The binder covered a surface of the DUF3892 domain-containing protein from Kocuria that was formed by β-strands and their neighbouring loops. The strands presented a valine, an alanine and a tryptophan among charged side chains, and the loops added further nonpolar groups and exposed backbone. All structures and outcomes described here were predicted computationally, and none was tested by experiment.

The target sequence was: MTDQRPVTGVRTDPLGNIVALCNPAEVWSPRSTTRIIRDIESGVHLYYVPGSSGQLRVRVVSAGCEKRLWAAPEDTVCNNLHDLPSV

The starting design, a helical minibinder of 93 residues, was: SLYFFLRLRRKILRFLRRLKPSKRVRAVRKKFLKMFDQSPNASNEQIAIIANFAYEDIKRVLYRVIKDRRRVKRLIRRLRRIIRRILRRLRRQ

In silico complex, binder last:
């Protein structure tokens, strides 16, 4: 059974890059973006951002050779992971 | 579509041209143009991804090169508005 993991916060480096996803209520937290990318691409875990209007699945997106984590409603402009509190 | 991809390119380059020249501004412009050049047949989804990467990268540069935090926040709001407007028009196709 694929484990679904709610994400409630992020860690950023001094330049504002997201380096980990977090949920203080969960034993997996904090988890580096590198490991989260591996989890998603291997299908081992699902990550999502809880919300009143629905859950936003965390995805791996690519541009050129660079991969980033992304959670956004359909047809939205900006990665909502940046809207989560820093922990 | 190619029209909206070229519109995104034009709007981002115009935004960057208004900033004081620096190594970091030149580097983020080059990175943006490289992503554009590597995606000649970008889907609507790929256009949105490239716009988001540009937003995150440019935001980071603004915080590094501009000390006035009120000005940085105004520029970020403007950049977000530019990108949102383009992607909303793309969705209506």
């Amino acid at each position: 059974m694929t484990d679904q993991r709610p994400v409630t916060g992020v860690r950023t480096d001094p330049l504002g890059n997201i380096v980990a996803l977090c949920n203080p209520a969960e034993v997996w937290s904090p988890r580096s973006t590198t490991r989260i990318i591996r989890d998603i691409e291997s299908g081992v875990h699902l990550y999502y951002v809880p919300g009143s209007s629905g859950q936003l699945r965390v995805r791996v997106v690519s541009a050129g050779c660079e991969k980033r984590l992304w959670a956004a409603p359909e047809d939205t402009v900006c990665n909502n992971l940046h809207d989560l509190p820093s922990v | 579509s190619l029209y909206f991809f070229l519109r995104l390119r034009r709007k981002i380059l115009r935004f960057l041209r208004r900033l004081k020249p620096s190594k970091r501004v030149r580097a983020v412009r080059k990175k943006f143009l490289k992503m554009f050049d590597q995606s000649p047949n970008a889907s609507n989804e790929q256009i949105a991804i490239i716009a988001n990467f540009a937003y995150e990268d440019i935001k980071r540069v603004l915080y590094r090169v501009i000390k006035d935090r009120r000005r940085v926040k105004r520029l970020i709001r403007r950049l977000r508005r530019i990108i949102r407007r383009i992607l909303r028009r793309l969705r209506r196709q």

The binder's third helix supplied most of the starting interface, flanked by the second and fourth. Each trial was compared with its parent, the best design up to that point.

The first trial changed serine 39 to asparagine, after which the modelled interface was plausibly less stable. Ser39, in a binder loop, had made no lasting contact, whereas Asn39 hydrogen-bonded to the backbone of target Gly64. However, binder Met35 left target Ala63, and binder Gln46 and Glu56 lost hydrogen bonds to the target's Ser62 backbone and Asn79, respectively. These losses may have outweighed the gain, and the mutation was dropped.

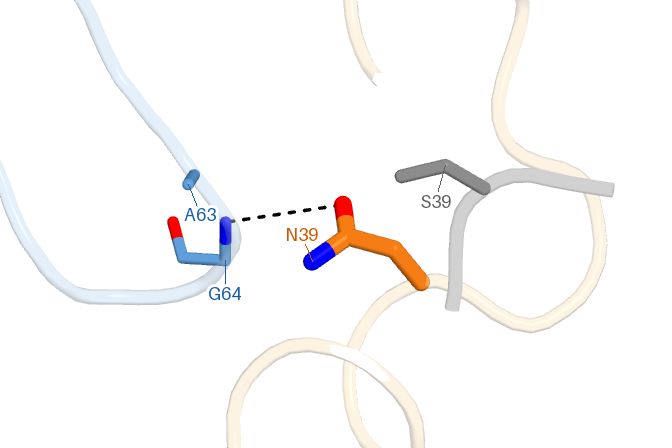
Serine 39 to asparagine near target Ala63 and Gly64, with the old side chain in gray, the new in orange and target residues in blue. Only one of the repeated predictions is pictured each time, with dashes for its possible hydrogen bonds; some don't hold up in repeat predictions, and the text doesn't count them.

With arginine 29 changed to lysine, the predicted interaction suffered. Neither side chain at this second-helix position held a contact with the target. The same contacts of binder Met35, Gln46 and Glu56 disappeared, for no evident local reason, and Arg29 was retained.

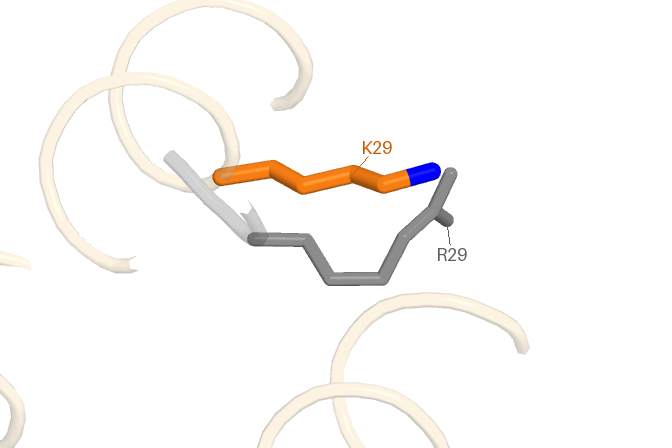
Arginine 29 to lysine, with no target residue close enough to be drawn.

The alanine 48 to leucine variant was predicted to engage the target about as strongly as the parent. On the third helix, Ala48 had only grazed target Trp70, and the larger leucine rested against it. That gain was perhaps offset as binder Glu56 lost its bonds to target Arg68 and Asn79 and binder Arg84 left target Val77. The parent stood.

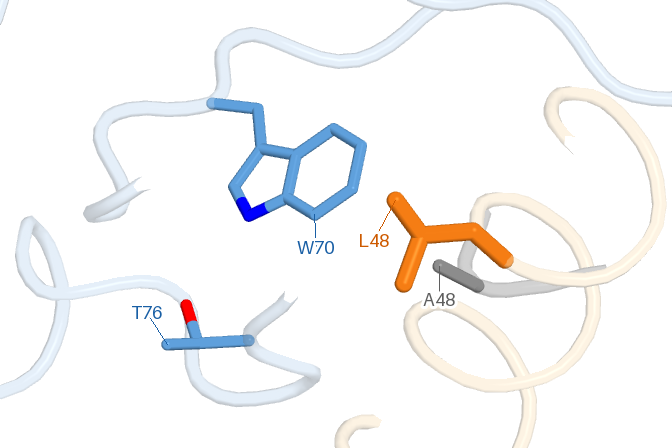
Alanine 48 to leucine beside target Trp70 and Thr76.

According to the model, changing phenylalanine 53 to tryptophan together with arginine 64 to glutamine likely diminished binding. Both lay on the third helix, where Phe53 had sat against target Val61, Ser62, Ala63, Glu66 and Arg68, and Arg64 against target Leu15. The variant could not be placed reliably on the target and was discarded. The larger indole may have fitted poorly, although the two mutations were not separated.

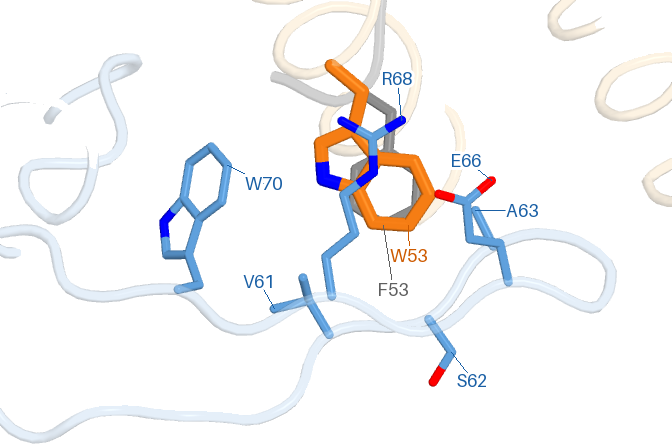
Phenylalanine 53 to tryptophan among target Val61, Ser62, Ala63, Glu66, Arg68 and Trp70.

The phenylalanine 53 to proline variant was expected to bind far less tightly than the parent. No dependable bound arrangement emerged. Proline removed the aromatic ring that had covered the target's strands and, lacking a backbone amide hydrogen, probably also disturbed the main binding helix. Phe53 was kept.

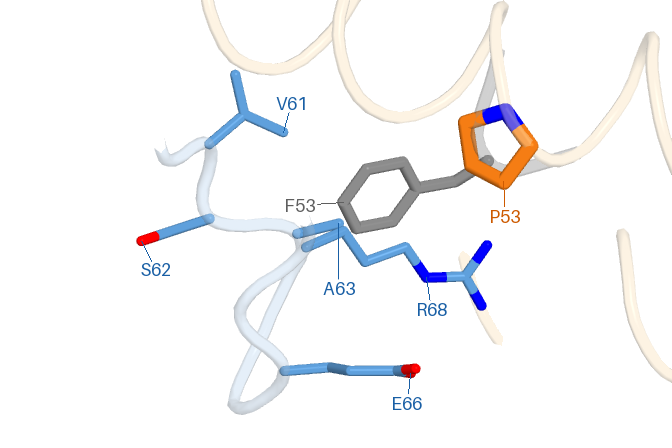
Phenylalanine 53 to proline facing target Val61, Ser62, Ala63, Glu66 and Arg68.

Once phenylalanine 53 was changed to leucine and glutamate 56 to glutamine, the design became a far weaker binder in the prediction. Its position on the target was uncertain, and it was set aside. Leucine offered less packing surface than the ring, and neutral glutamine could not reproduce the salt bridge from binder Glu56 to target Arg68. Either change, or both, could have been responsible.

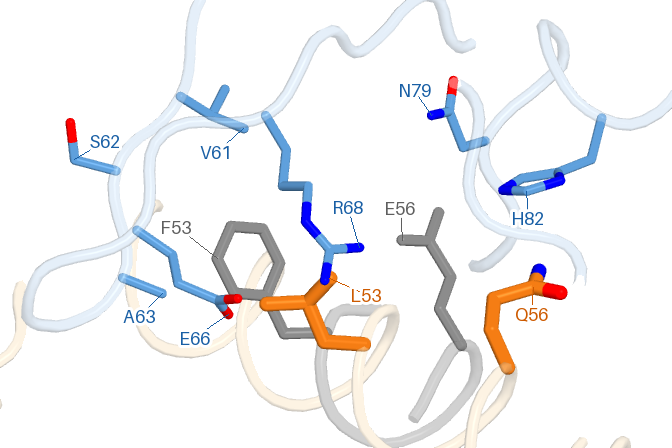
Phenylalanine 53 to leucine and glutamate 56 to glutamine, with target residues including Val61, Arg68, Asn79 and His82.

After leucine 33 was changed to glutamate, the computed interface was plausibly more stable. Neither residue made a persistent target contact from this second-helix site, so the contacts did not explain the gain. A carboxylate may have suited a helix rich in lysine and arginine. This variant became the parent.

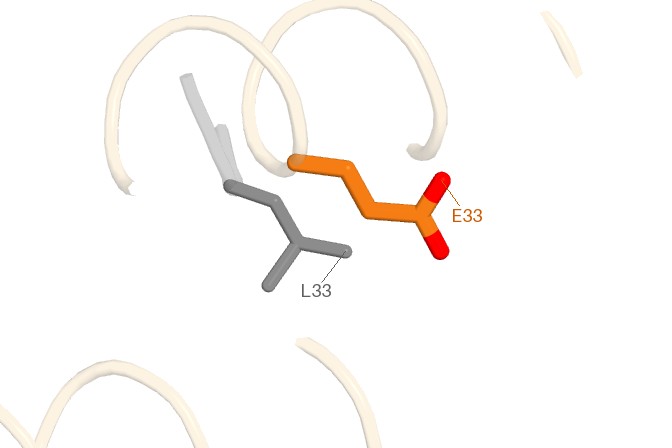
Leucine 33 to glutamate, with no target residue near enough to be shown.

When isoleucine 49 was changed to tyrosine, the modelled interaction suffered. Like Ile49, the tyrosine reached target Val61 from the third helix, and it added a hydrogen bond to target Arg59. Despite some gains elsewhere, binder Glu45 lost its salt bridge to that arginine, and binder Gln46 and Phe53 lost contact with target Ser62. The bulky ring may have displaced its neighbours, and Ile49 was retained.

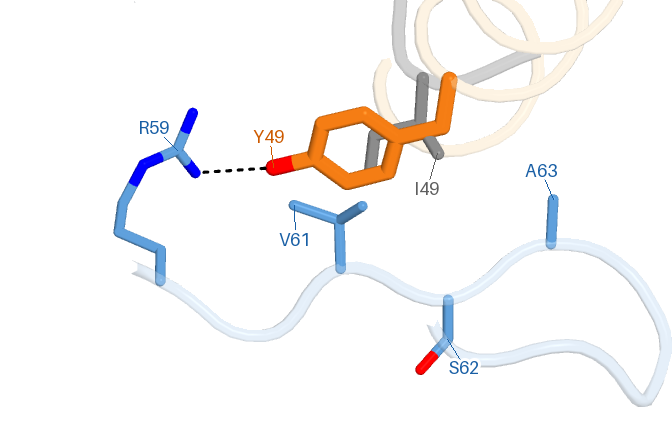
Isoleucine 49 to tyrosine beside target Arg59, Val61, Ser62 and Ala63.

The asparagine 52 to lysine variant was predicted to engage the target far more strongly than the parent. Asn52, on the third helix, had rested on target Trp70. Lysine kept that contact, extended to target Val77 and hydrogen-bonded to the backbone of target Thr76. Binder Phe53 and Tyr55 gained packing against target Trp70 and Val77, respectively, and binder Gln38 bonded to the backbone of target Cys65. Lysine's long aliphatic stem and terminal amine apparently bridged strand and loop, outweighing its proximity to the positive target Arg59 and the loss of that residue's salt bridge with binder Glu45. Lys52 was carried forward.

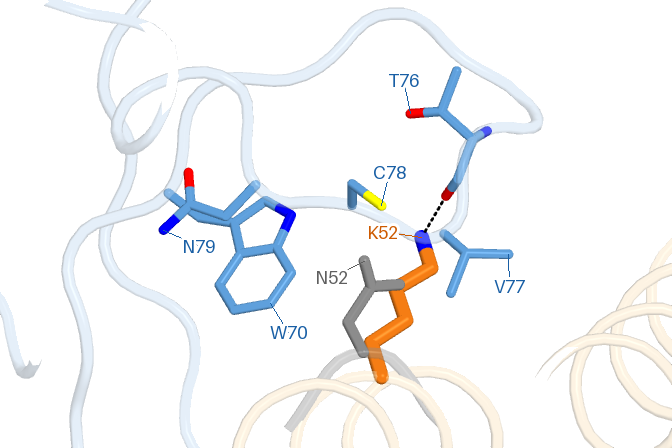
Asparagine 52 to lysine with target Trp70, Thr76, Val77, Cys78 and Asn79.

The model indicated that changing aspartate 57 to glutamate likely diminished binding greatly. Asp57, on the third helix, had paired with target Arg68 while lying near the like-charged target Glu66. The variant had no reliable placement and was rejected. Because charge was conserved, the result suggested that this site could not accommodate the extra methylene group.

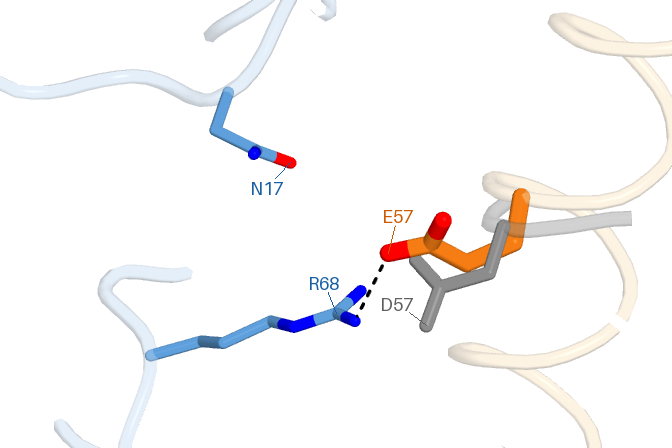
Aspartate 57 to glutamate near target Asn17 and Arg68.

The glutamate 56 to isoleucine variant was computed to bind far less tightly than the parent. Glu56 had lain against target Trp70, with a salt bridge to target Arg68 and a hydrogen bond to target His82. Isoleucine touched target Trp70, Asn79 and His82 but could form neither polar bond, and binder Lys52 lost its bond to target Thr76. Nonpolar packing seemed a poor substitute for the carboxylate, and Glu56 stayed.

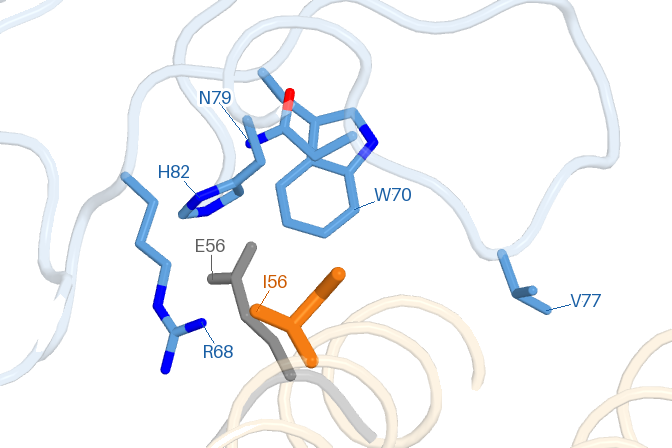
Glutamate 56 to isoleucine among target Arg68, Trp70, Val77, Asn79 and His82.

Once glutamate 56 was changed to aspartate, the design was predicted to be neither a tighter nor a weaker binder. The shorter acid preserved the interactions with target Arg68, Trp70 and His82, suggesting that the carboxylate mattered more here than side-chain length. The parent was unchanged.

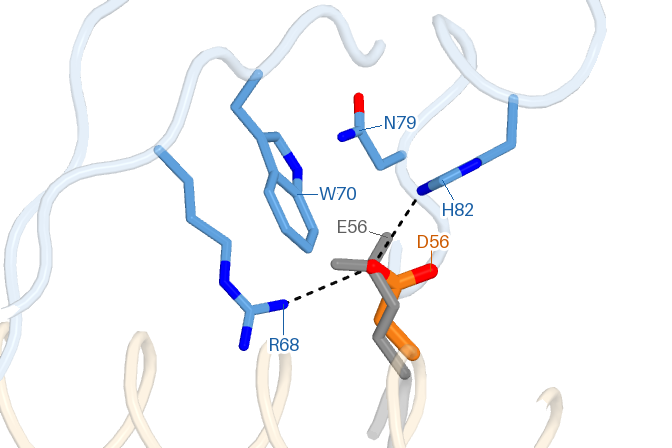
Glutamate 56 to aspartate among target Arg68, Trp70, Asn79 and His82.

After lysine 31 was changed to phenylalanine and arginine 64 to glutamine, the predicted interface was plausibly more stable. On the second helix, Lys31 had formed a salt bridge with target Glu66 but sat near the positive target Arg68. Phe31 leaned against Glu66 without that repulsion. Binder Gln64 replaced the arginine's packing against target Leu15 with a hydrogen bond to its backbone. Binder Ile49 and Ile50 also settled onto target Ala63, although binder Met35 left it and binder Gln38 and Lys52 lost their bonds to the target backbone. Neither mutation could be credited alone, and both entered the parent.

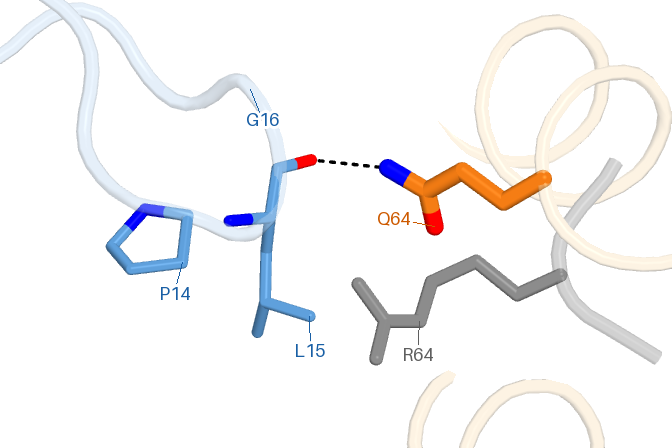
Arginine 64 to glutamine beside target Pro14, Leu15 and Gly16.

When serine 39 to asparagine was tried on this parent, the computed interaction was essentially unaffected. Both residues merely brushed target Gly64. Binder Arg60 gained a bond to the backbone of target Gly16, while binder Lys52 left target Val77. The mutation was not kept, and its earlier cost appeared to depend on the surrounding sequence.

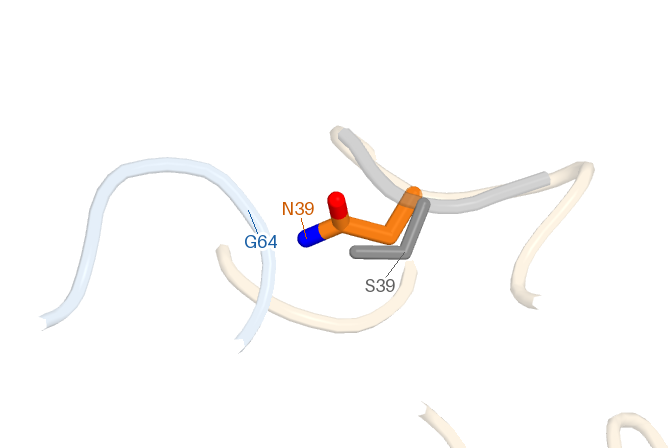
Serine 39 to asparagine next to target Gly64.

In the model, the arginine 84 to lysine variant engaged the target about as strongly as the parent. On the fourth helix, Lys84 packed against target Val77, which the arginine had scarcely reached. Charge was preserved and the added contact seemed to count for little, so Arg84 remained.

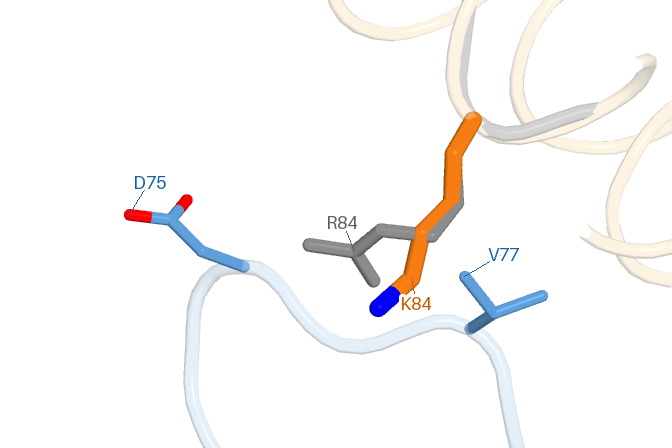
Arginine 84 to lysine near target Asp75 and Val77.

Changing serine 39 to asparagine along with arginine 80 to lysine likely had no effect on predicted binding. Asn39 only skimmed target Ala63 and Gly64. Lys80, on the fourth helix, met target Val77, whereas the parent's Arg80 had no stable contact. Binder Arg60 also gained contacts with target Gly16 and His82, but these additions brought no evident benefit, and neither mutation was adopted.

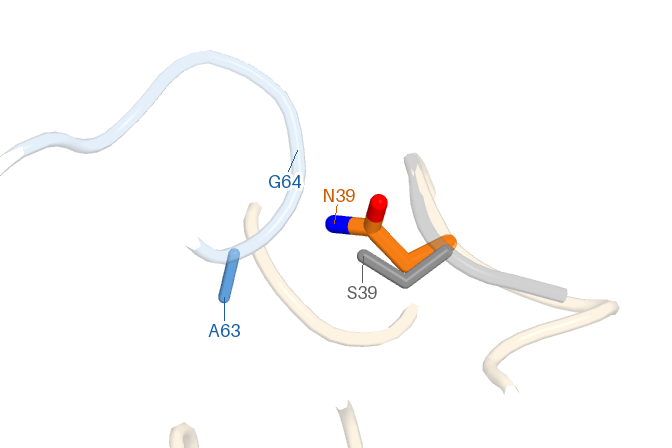
Serine 39 to asparagine beside target Ala63 and Gly64.

The variant combining glutamate 56 to aspartate with arginine 84 to lysine was expected to bind about as tightly as the parent. In this parent, Glu56 lay against target Trp70, Cys78 and Asn79 and bonded to the Asn79 backbone. Asp56 stayed on target Trp70 but bonded to target Arg68 and His82 instead, while Lys84 again met target Val77. The two arrangements of the acid appeared comparable, and the parent was retained.

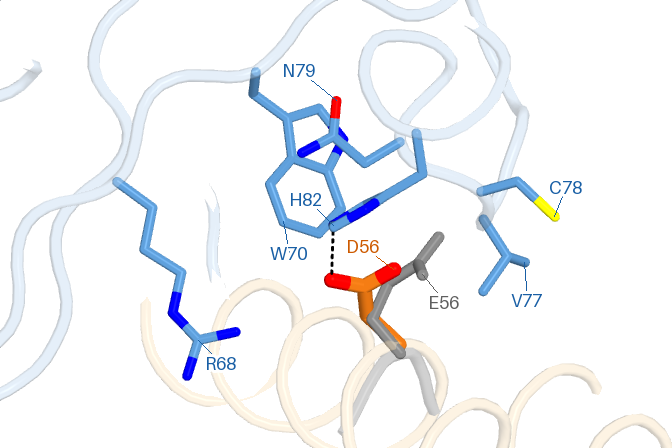
Glutamate 56 to aspartate with target Arg68, Trp70, Val77, Cys78, Asn79 and His82.

The best design overall carried lysine 31 to phenylalanine, leucine 33 to glutamate, asparagine 52 to lysine and arginine 64 to glutamine. Its interface was modelled with confidence, and it was predicted to bind far better than the starting design.

Its sequence was: SLYFFLRLRRKILRFLRRLKPSKRVRAVRKFFEKMFDQSPNASNEQIAIIAKFAYEDIKRVLYQVIKDRRRVKRLIRRLRRIIRRILRRLRRQ

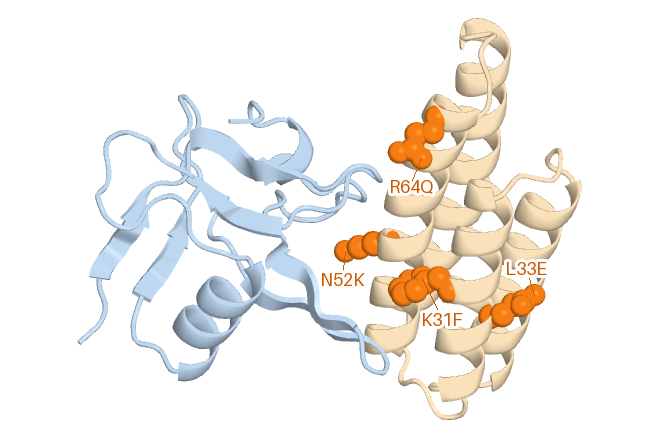
The final complex, with the target in pale blue, the binder in pale orange and side chains differing from the start as orange spheres.

Taken together, the predictions favored an interface carried by the binder's third helix. Ile49 and Phe53 supplied nonpolar packing around target Val61, and a long lysine at binder position 52 spanned target Trp70 and Val77. Near target Arg68, binder position 56 accepted either acid, whereas position 57 preferred the shorter aspartate. At the margins, binder Phe31 and Gln64 were favored as a pair, as was Glu33 away from the interface. The predictions argued against tyrosine at binder position 49, proline at 53, isoleucine at 56, glutamate at 57 and lysine at 29, and against both double mutations that replaced Phe53. Additional contacts from binder positions 39, 48, 80 and 84 brought no predicted advantage.